The starting design is a 123-residue nanobody modelled against a DUF3077 domain-containing protein from Pseudomonas.

Target sequence: MYSQPRHYPPGASKRFALEQNQRLFDKAFALQHAAYEMLERSDLDAETFSHYQALKTKAHNQAREAIEHLQLVDRDIA

Starting nanobody: QVQLVESGGGLVQAGGSLRLSCTASGRTSSLYAMAWFRQAPGKERDRVSAIEFIPPGTWYHDSVKGRFTISRDNAKNTVYLQMNSLKPEDTAVYYCAASESVDIFRESDYDYWGQGTQVTVSS

Backbone model:
């Protein structure tokens, strides 16, 4: 299903692809939320700040993957 | 090659509200975040709020949480700062900034800056 670009048939297959895309975005949002929680700690040290930066980078990369997936889904809509 | 233009500043009584706007033009597709900073006379410039685009997210300085709201209109390449319950200590020049970096923590993470708009809150 996710190995190569494909034409999605209309209806239920398209809805499934959009639901999977939403799960990809939800992962990115959870990572960004975790990053913000790291910054709100009162005892922020260098290691914790590095963990924050790693989470921010992961959130960004996950969101870019979700956007690329959505573009493939939207191409099949047109 | 991004230009930022702020608007919406002015004089307002304590307890009042203002809405600042910042419109980005040029190669805006390279931007990952926009922010508002402010600088009061004789003070260092402070980060007030930021909005990240990918994924969407917002950040607020503790001194403005619950009073200020940052938002974005992607179609207009415009970021807003709704400022409610304004206090005399909010008096400052407010600057819009934009970043091509995923980090929004440091002032040096912002590549483009507007000329600023004055906000004055009278008691």
């Amino acid at each position: 299903m996710y190995s190569q670009p494909r034409h999605y048939p209309p209806g239920a297959s398209k809805r499934f692809a959009l639901e999977q895309n939403q799960r990809l975005f939800d992962k990115a949002f959870a990572l960004q939320h975790a990053a913000y929680e790291m910054l709100e700690r009162s005892d922020l040290d260098a290691e914790t700040f590095s963990h924050y930066q790693a989470l921010k980078t992961k959130a960004h990369n996950q969101a870019r993957e979700a956007i690329e997936h959505l573009q493939l889904v939207d191409r099949d809509i047109a | 090659q991004v230009q930022l233009v702020e608007s919406g500043g002015g004089l307002v009584q304590a307890g009042g509200s203002l809405r600042l706007s910042c419109t980005a033009s040029g190669r805006t597709s390279s931007l990952y975040a926009m922010a508002w900073f402010r600088q009061a006379p004789g003070k260092e410039r402070d980060r007030v709020s930021a909005i990240e685009f990918i994924p969407p997210g917002t950040w607020y300085h503790d001194s403005v949480k619950g009073r200020f709201t940052i938002s974005r209109d992607n179609a207009k390449n415009t970021v807003y700062l709704q400022m409610n319950s304004l206090k005399p200590e909010d008096t400052a020049v407010y600057y819009c900034a934009a970043s091509e970096s995923v980090d929004i923590f440091r002032e040096s993470d912002y590549d483009y800056w507007g000329q600023g708009t004055q906000v004055t809150v009278s008691s």

Residues are numbered sequentially along each chain, not by an antibody scheme. All structures and outcomes are computed predictions, with nothing measured.

The nanobody sits against the target's helices. In CDR2, Glu52 forms a salt bridge with target Lys56 and hydrogen bonds with target Gln32 and Tyr36, while Ile54, Pro55 and Pro56 cover a patch that includes target Phe29 and Ala63. Tyr32 of CDR1 and Val102 of CDR3 rest against target His60, and Phe105 of CDR3 meets target Leu39 and Phe49. Each candidate carries substitutions in the best nanobody so far, called the template.

## Candidate 1

The predicted effect of Gly57Val/Thr58Ala on binding is detrimental. Both original CDR2 residues graze target Tyr36, and the variant cannot be placed reliably. Such light contacts explain little, although the loop may need glycine's backbone freedom.

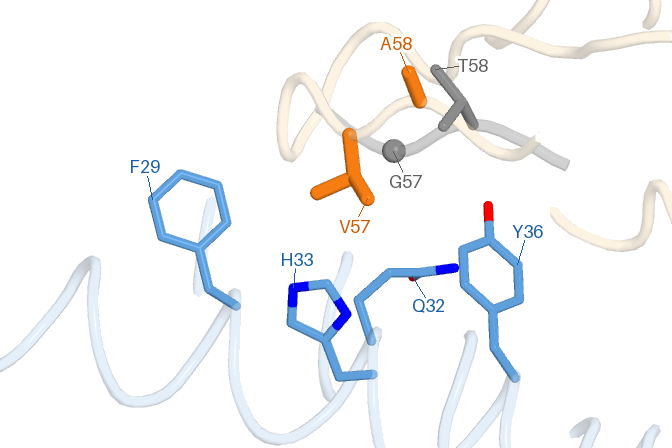
Gly57Val/Thr58Ala near target Phe29, Gln32, His33 and Tyr36, with old side chains gray, new ones orange and target residues blue. Each close-up shows one of several predicted models, with close polar atoms joined by dashes; a bond that most other predictions lack is treated as absent in the text.

## Candidate 2

Ile54Tyr/Phe105Tyr likely gives a poorer binder than the template, according to the prediction. Binder Ile54 lies against target His60, Ala63 and Ile67, and binder Phe105 occupies a nonpolar patch. No dependable pose emerges, perhaps because a larger, more polar tyrosine fits one or both sites badly.

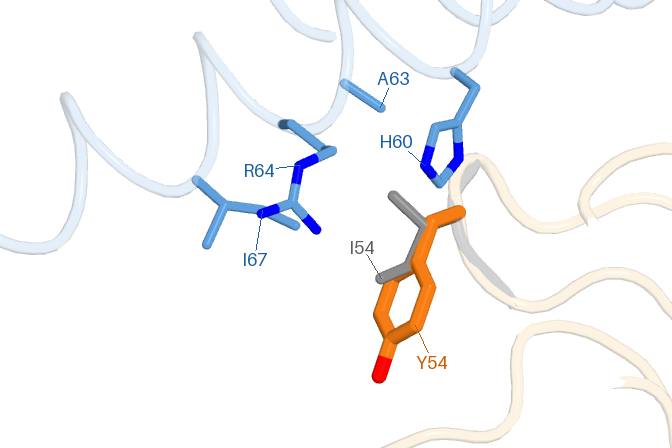
Ile54Tyr, overlaid on the earlier pose, with target His60, Ala63, Arg64 and Ile67.

## Candidate 3

The Tyr32Asn/Pro56Tyr variant, set against the template, is predicted to be a roughly equivalent binder. Packing against target His60 and Phe29, respectively, dwindles to glancing contact, suggesting that neither original side chain is essential. The starting design remains the template.

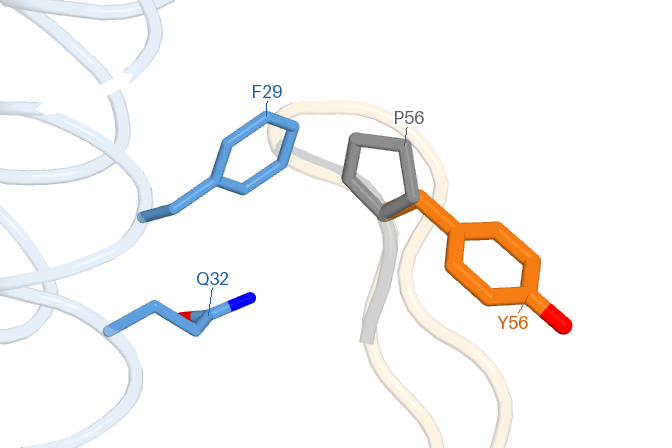
Pro56Tyr beside target Phe29 and Gln32.

## Candidate 4

In modelled binding, the Glu52Gln/Gly57Pro variant is impaired. Its placement is uncertain. Glutamine lacks the charge that pairs with target Lys56, and proline restricts the backbone near target Tyr36, so either could be responsible.

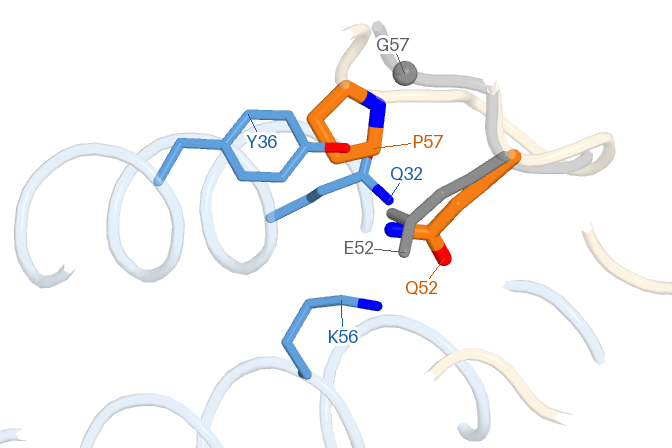
Glu52Gln/Gly57Pro, overlaid on the earlier pose, with target Gln32, Tyr36 and Lys56.

## Candidate 5

The computed effect of Ile54Thr/Pro56Val on binding is unfavorable. Threonine offers less nonpolar surface to target Ala63 and Ile67, while valine replaces the rigid ring against target Phe29. Either might loosen CDR2, but there is no reliable complex to inspect.

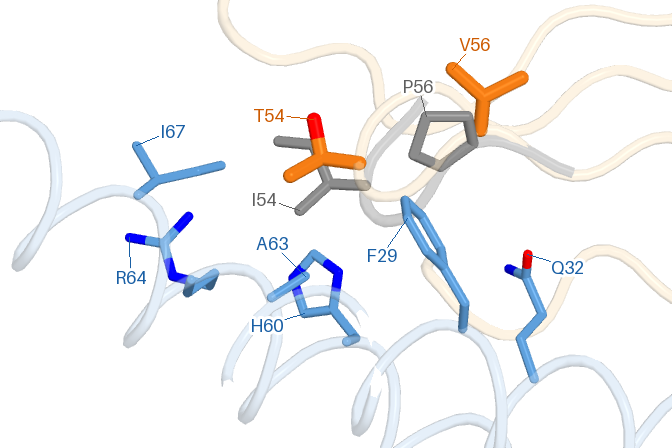
Ile54Thr/Pro56Val, overlaid on the earlier pose, with target Phe29, His60, Ala63 and Ile67.

## Candidate 6

With Pro55Gly/Thr58Arg, the nanobody is expected to bind less well than the template. Binder Pro55 nestles among target Ala28, Phe29, Gln32, Ala59 and Ala63. The variant finds no settled pose, possibly because glycine gives up that packing or arginine crowds target Tyr36.

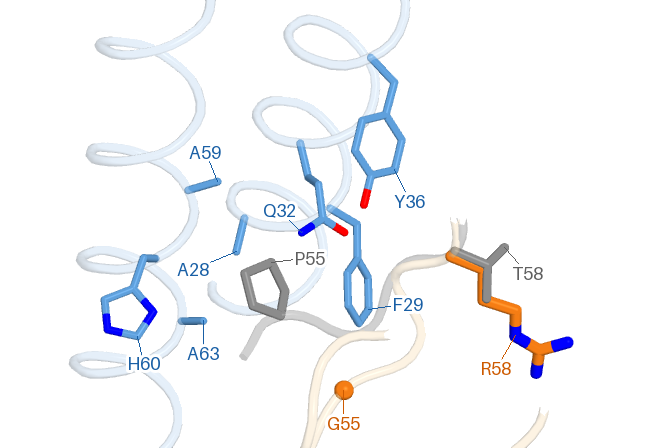
Pro55Gly/Thr58Arg, overlaid on the earlier pose, with target Ala28, Phe29, Gln32, Tyr36, Ala59 and Ala63.

## Candidate 7

Against the template, the Tyr32Ser/Glu52Asp variant is a far stronger predicted binder. Serine loses the contact with target His60. Aspartate keeps the bonds to target Lys56 and Tyr36, and packs against target Gln32 instead of hydrogen bonding to it. Elsewhere, binder Trp59 meets target Tyr36, and the backbones of binder Gly57 and Ile104 gain hydrogen bonds to target Tyr36 and Tyr52, respectively.

The shorter acid may let both loops settle closer, although neither substitution is tested alone. This variant becomes the template.

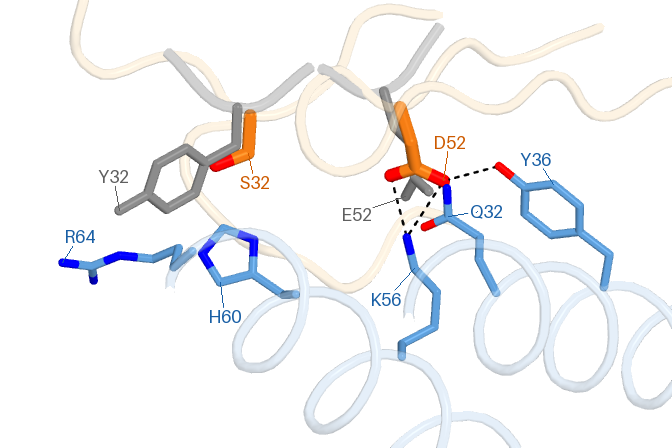
Tyr32Ser/Glu52Asp with target Gln32, Tyr36, Lys56, His60 and Arg64.

## Candidate 8

In predicted binding, the Pro55Leu/Val102Ile variant is severely impaired. It has no trustworthy pose. Both substitutions add bulk, which may overfill the proline's niche by target Phe29 and Ala63 or the valine's place against target His60.

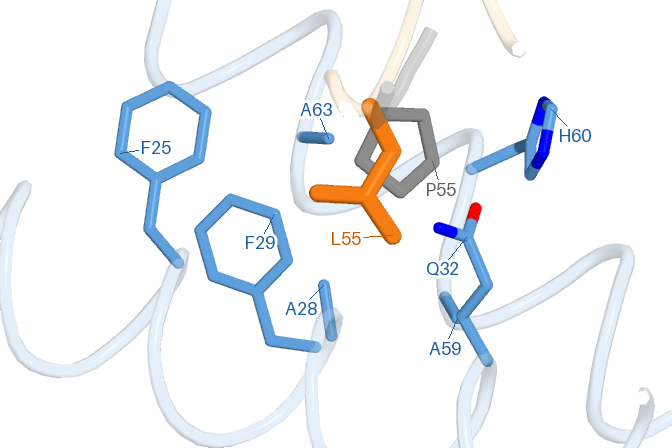
Pro55Leu among target Phe25, Ala28, Phe29, Gln32, Ala59, His60 and Ala63.

## Candidate 9

The modelled effect of Asp52Tyr/Arg106Phe on binding is strongly detrimental. A bulky, neutral tyrosine cannot reproduce the salt bridge to target Lys56, and binder Arg106, which leans on target Phe49, is replaced too. No convincing complex forms, plausibly owing in part to the missing acid.

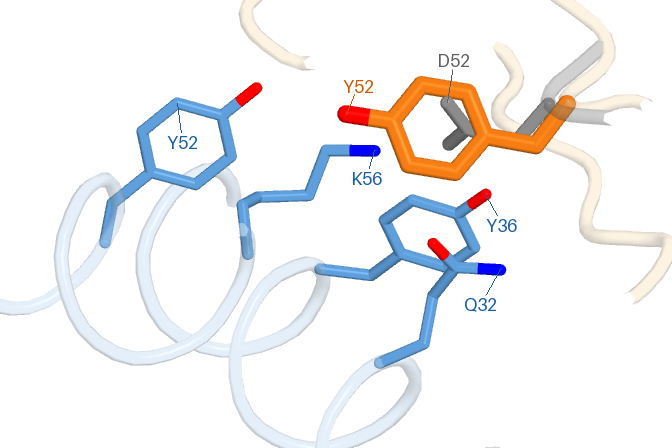
Asp52Tyr, overlaid on the earlier pose, with target Gln32, Tyr36, Tyr52 and Lys56.

## Candidate 10

Gly57Ile/Arg106Asn is expected to give a far poorer binder than the template. Its position on the target is unresolved. A branched side chain could disturb the backbone hydrogen bond from binder Gly57 to target Tyr36, and asparagine may be too short to reach target Phe49.

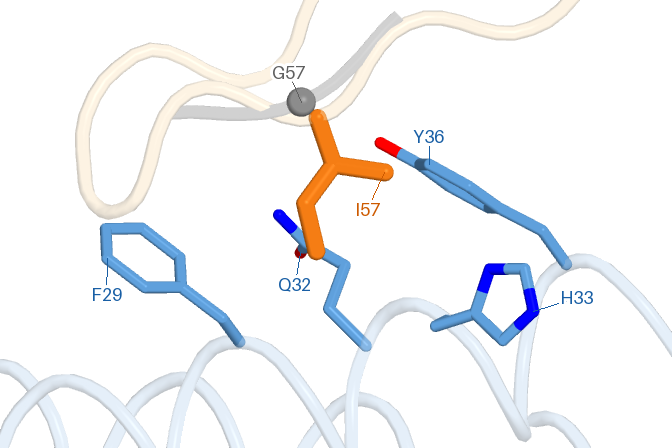
Gly57Ile, overlaid on the earlier pose, with target Phe29, Gln32, His33 and Tyr36.

## Candidate 11

The Ser32Ile/Asp111Arg variant, compared with the template, is computed to be a stronger binder. Isoleucine restores CDR1 packing against target His60, and binder Ile104 gains contact with target Lys56. Binder position 111 makes no steady contact before or after. The added packing is a plausible cause, though the charge reversal may contribute. Both substitutions are carried forward.

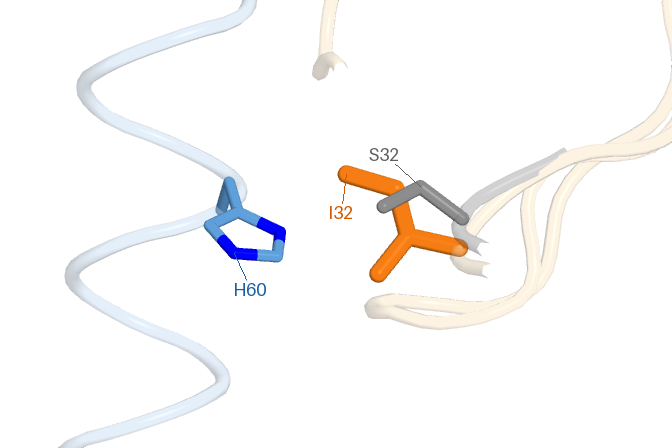
Ser32Ile beside target His60.

## Candidate 12

Predicted binding of the Ile32Leu/Asp52Glu variant is greatly impaired. Leucine still meets target His60, and glutamate still bonds to target Tyr36 and Lys56. However, binder Ile104 loses its backbone hydrogen bond to target Tyr52 and its packing against target Lys56. That hydrogen bond appears alongside aspartate in candidate 7, which suggests that one extra methylene in the acid can unseat neighboring CDR3.

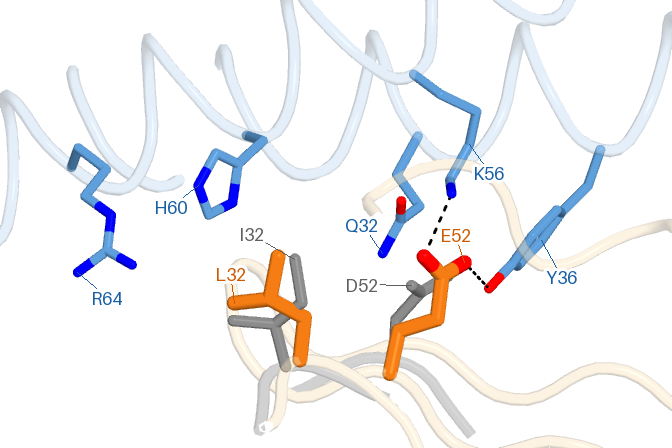
Ile32Leu/Asp52Glu with target Gln32, Tyr36, Lys56, His60 and Arg64.

## Candidate 13

The expected effect of Asp52Tyr/Pro56Leu on binding is highly detrimental. The variant, which cannot be positioned with confidence, lacks both the charge partner for target Lys56 and a proline that contacts target Phe29 and Gln32. Since binder position 56 accepts tyrosine in candidate 3, losing the aspartate seems the likelier cause.

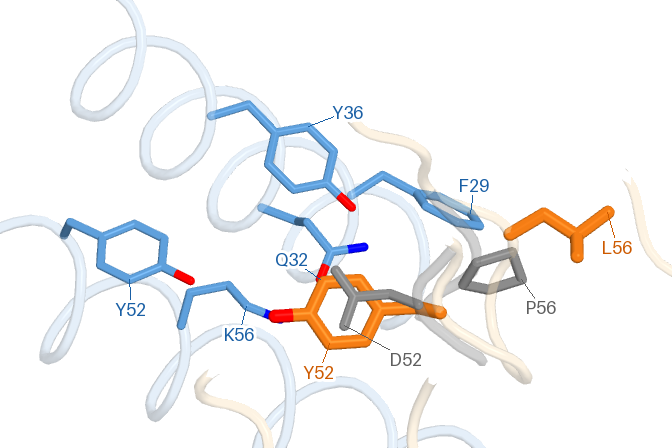
Asp52Tyr/Pro56Leu, overlaid on the earlier pose, with target Phe29, Gln32, Tyr36, Tyr52 and Lys56.

## Candidate 14

Thr58Asn/Phe105Leu yields a poorer predicted binder than the template. Binder Phe105 at this stage touches target Leu39, Leu44, Phe49 and Tyr52. Leucine misses target Leu44, and binder Ile104 loses its hydrogen bond to target Tyr52, although binder Asp103 gains packing against target Gln53. Binder position 58 only brushes target Tyr36 either way, so the lost ring probably matters more.

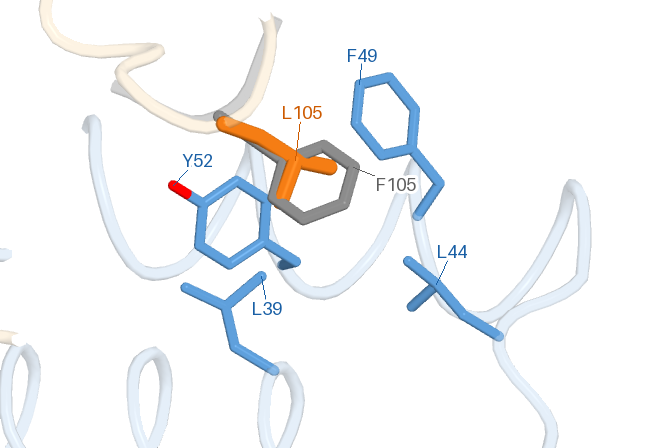
Phe105Leu with target Leu39, Leu44, Phe49 and Tyr52.

## Candidate 15

Set against the template, the Asp52Tyr/Pro55Ala variant is modelled as a far weaker binder. As with the other Asp52Tyr candidates, no credible pose results. Tyrosine removes the charge facing target Lys56, and alanine probably fills less of the niche beside target Phe29.

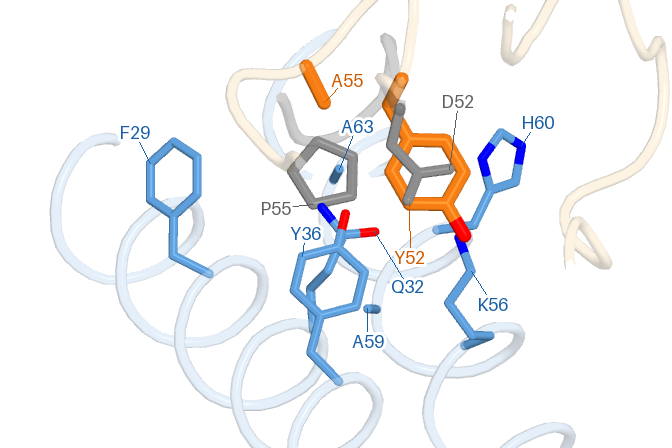
Asp52Tyr/Pro55Ala, overlaid on the earlier pose, with target Phe29, Gln32, Tyr36, Lys56 and Ala63.

## Candidate 16

In computed binding, the Met34Val/Asp109Ser variant is improved. Neither position contacts the target steadily, before or after, so the effect is presumably indirect, perhaps through loop positioning. Binder Val102 and Ile104 gain packing against target Lys56 and Leu39, respectively, while binder Asp103 loses its hydrogen bond to target Gln53. Both substitutions are retained.

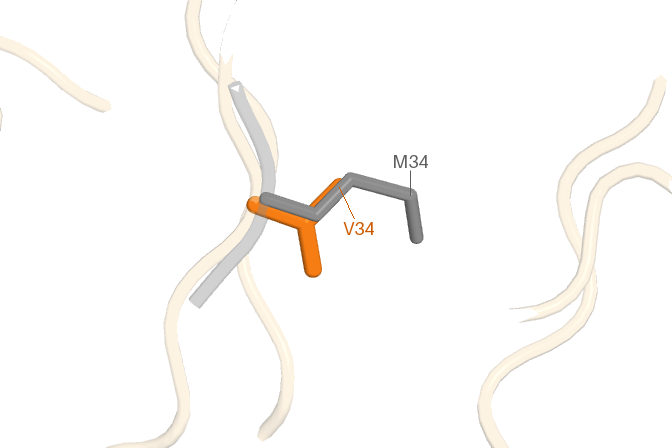
Met34Val, with no target residue near enough to draw.

## The resulting design

Candidate 16 is the best overall and is predicted to bind far better than the starting nanobody, from which it differs by Tyr32Ile/Met34Val/Glu52Asp/Asp109Ser/Asp111Arg.

Final nanobody: QVQLVESGGGLVQAGGSLRLSCTASGRTSSLIAVAWFRQAPGKERDRVSAIDFIPPGTWYHDSVKGRFTISRDNAKNTVYLQMNSLKPEDTAVYYCAASESVDIFRESSYRYWGQGTQVTVSS

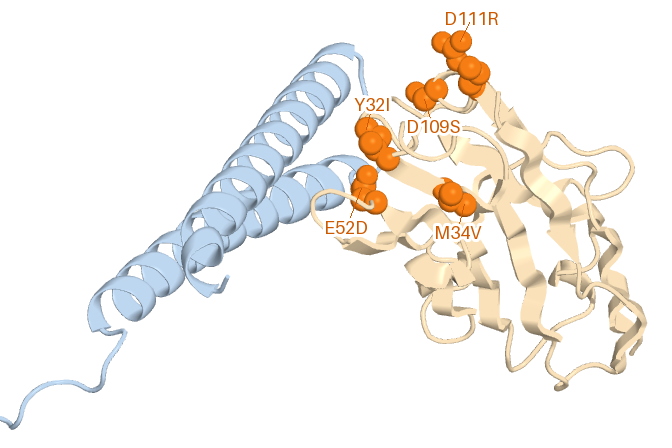
The final complex, with the target pale blue, the binder pale orange and side chains that differ from the start as orange spheres.

The predictions favor a short acid at binder position 52, paired with target Lys56 and Tyr36 and flanked by nonpolar packing. On one side, binder Ile54 and the compact Pro55 cover the surface around target Phe29, His60 and Ala63. On the other, binder Ile104 and the aromatic Phe105 engage the patch formed by target Leu39, Leu44, Phe49 and Tyr52. Binder Ile32 and Val102 add packing against target His60, binder Arg106 rests on target Phe49, and framework Lys65 pairs with target Glu40.

In the binder, the predictions disfavor a longer or neutral residue at position 52 and replacement of Ile54, Pro55, Gly57, Phe105 or Arg106, whereas position 32 appears more permissive. Because every candidate carries two substitutions, these preferences for individual positions remain inferences.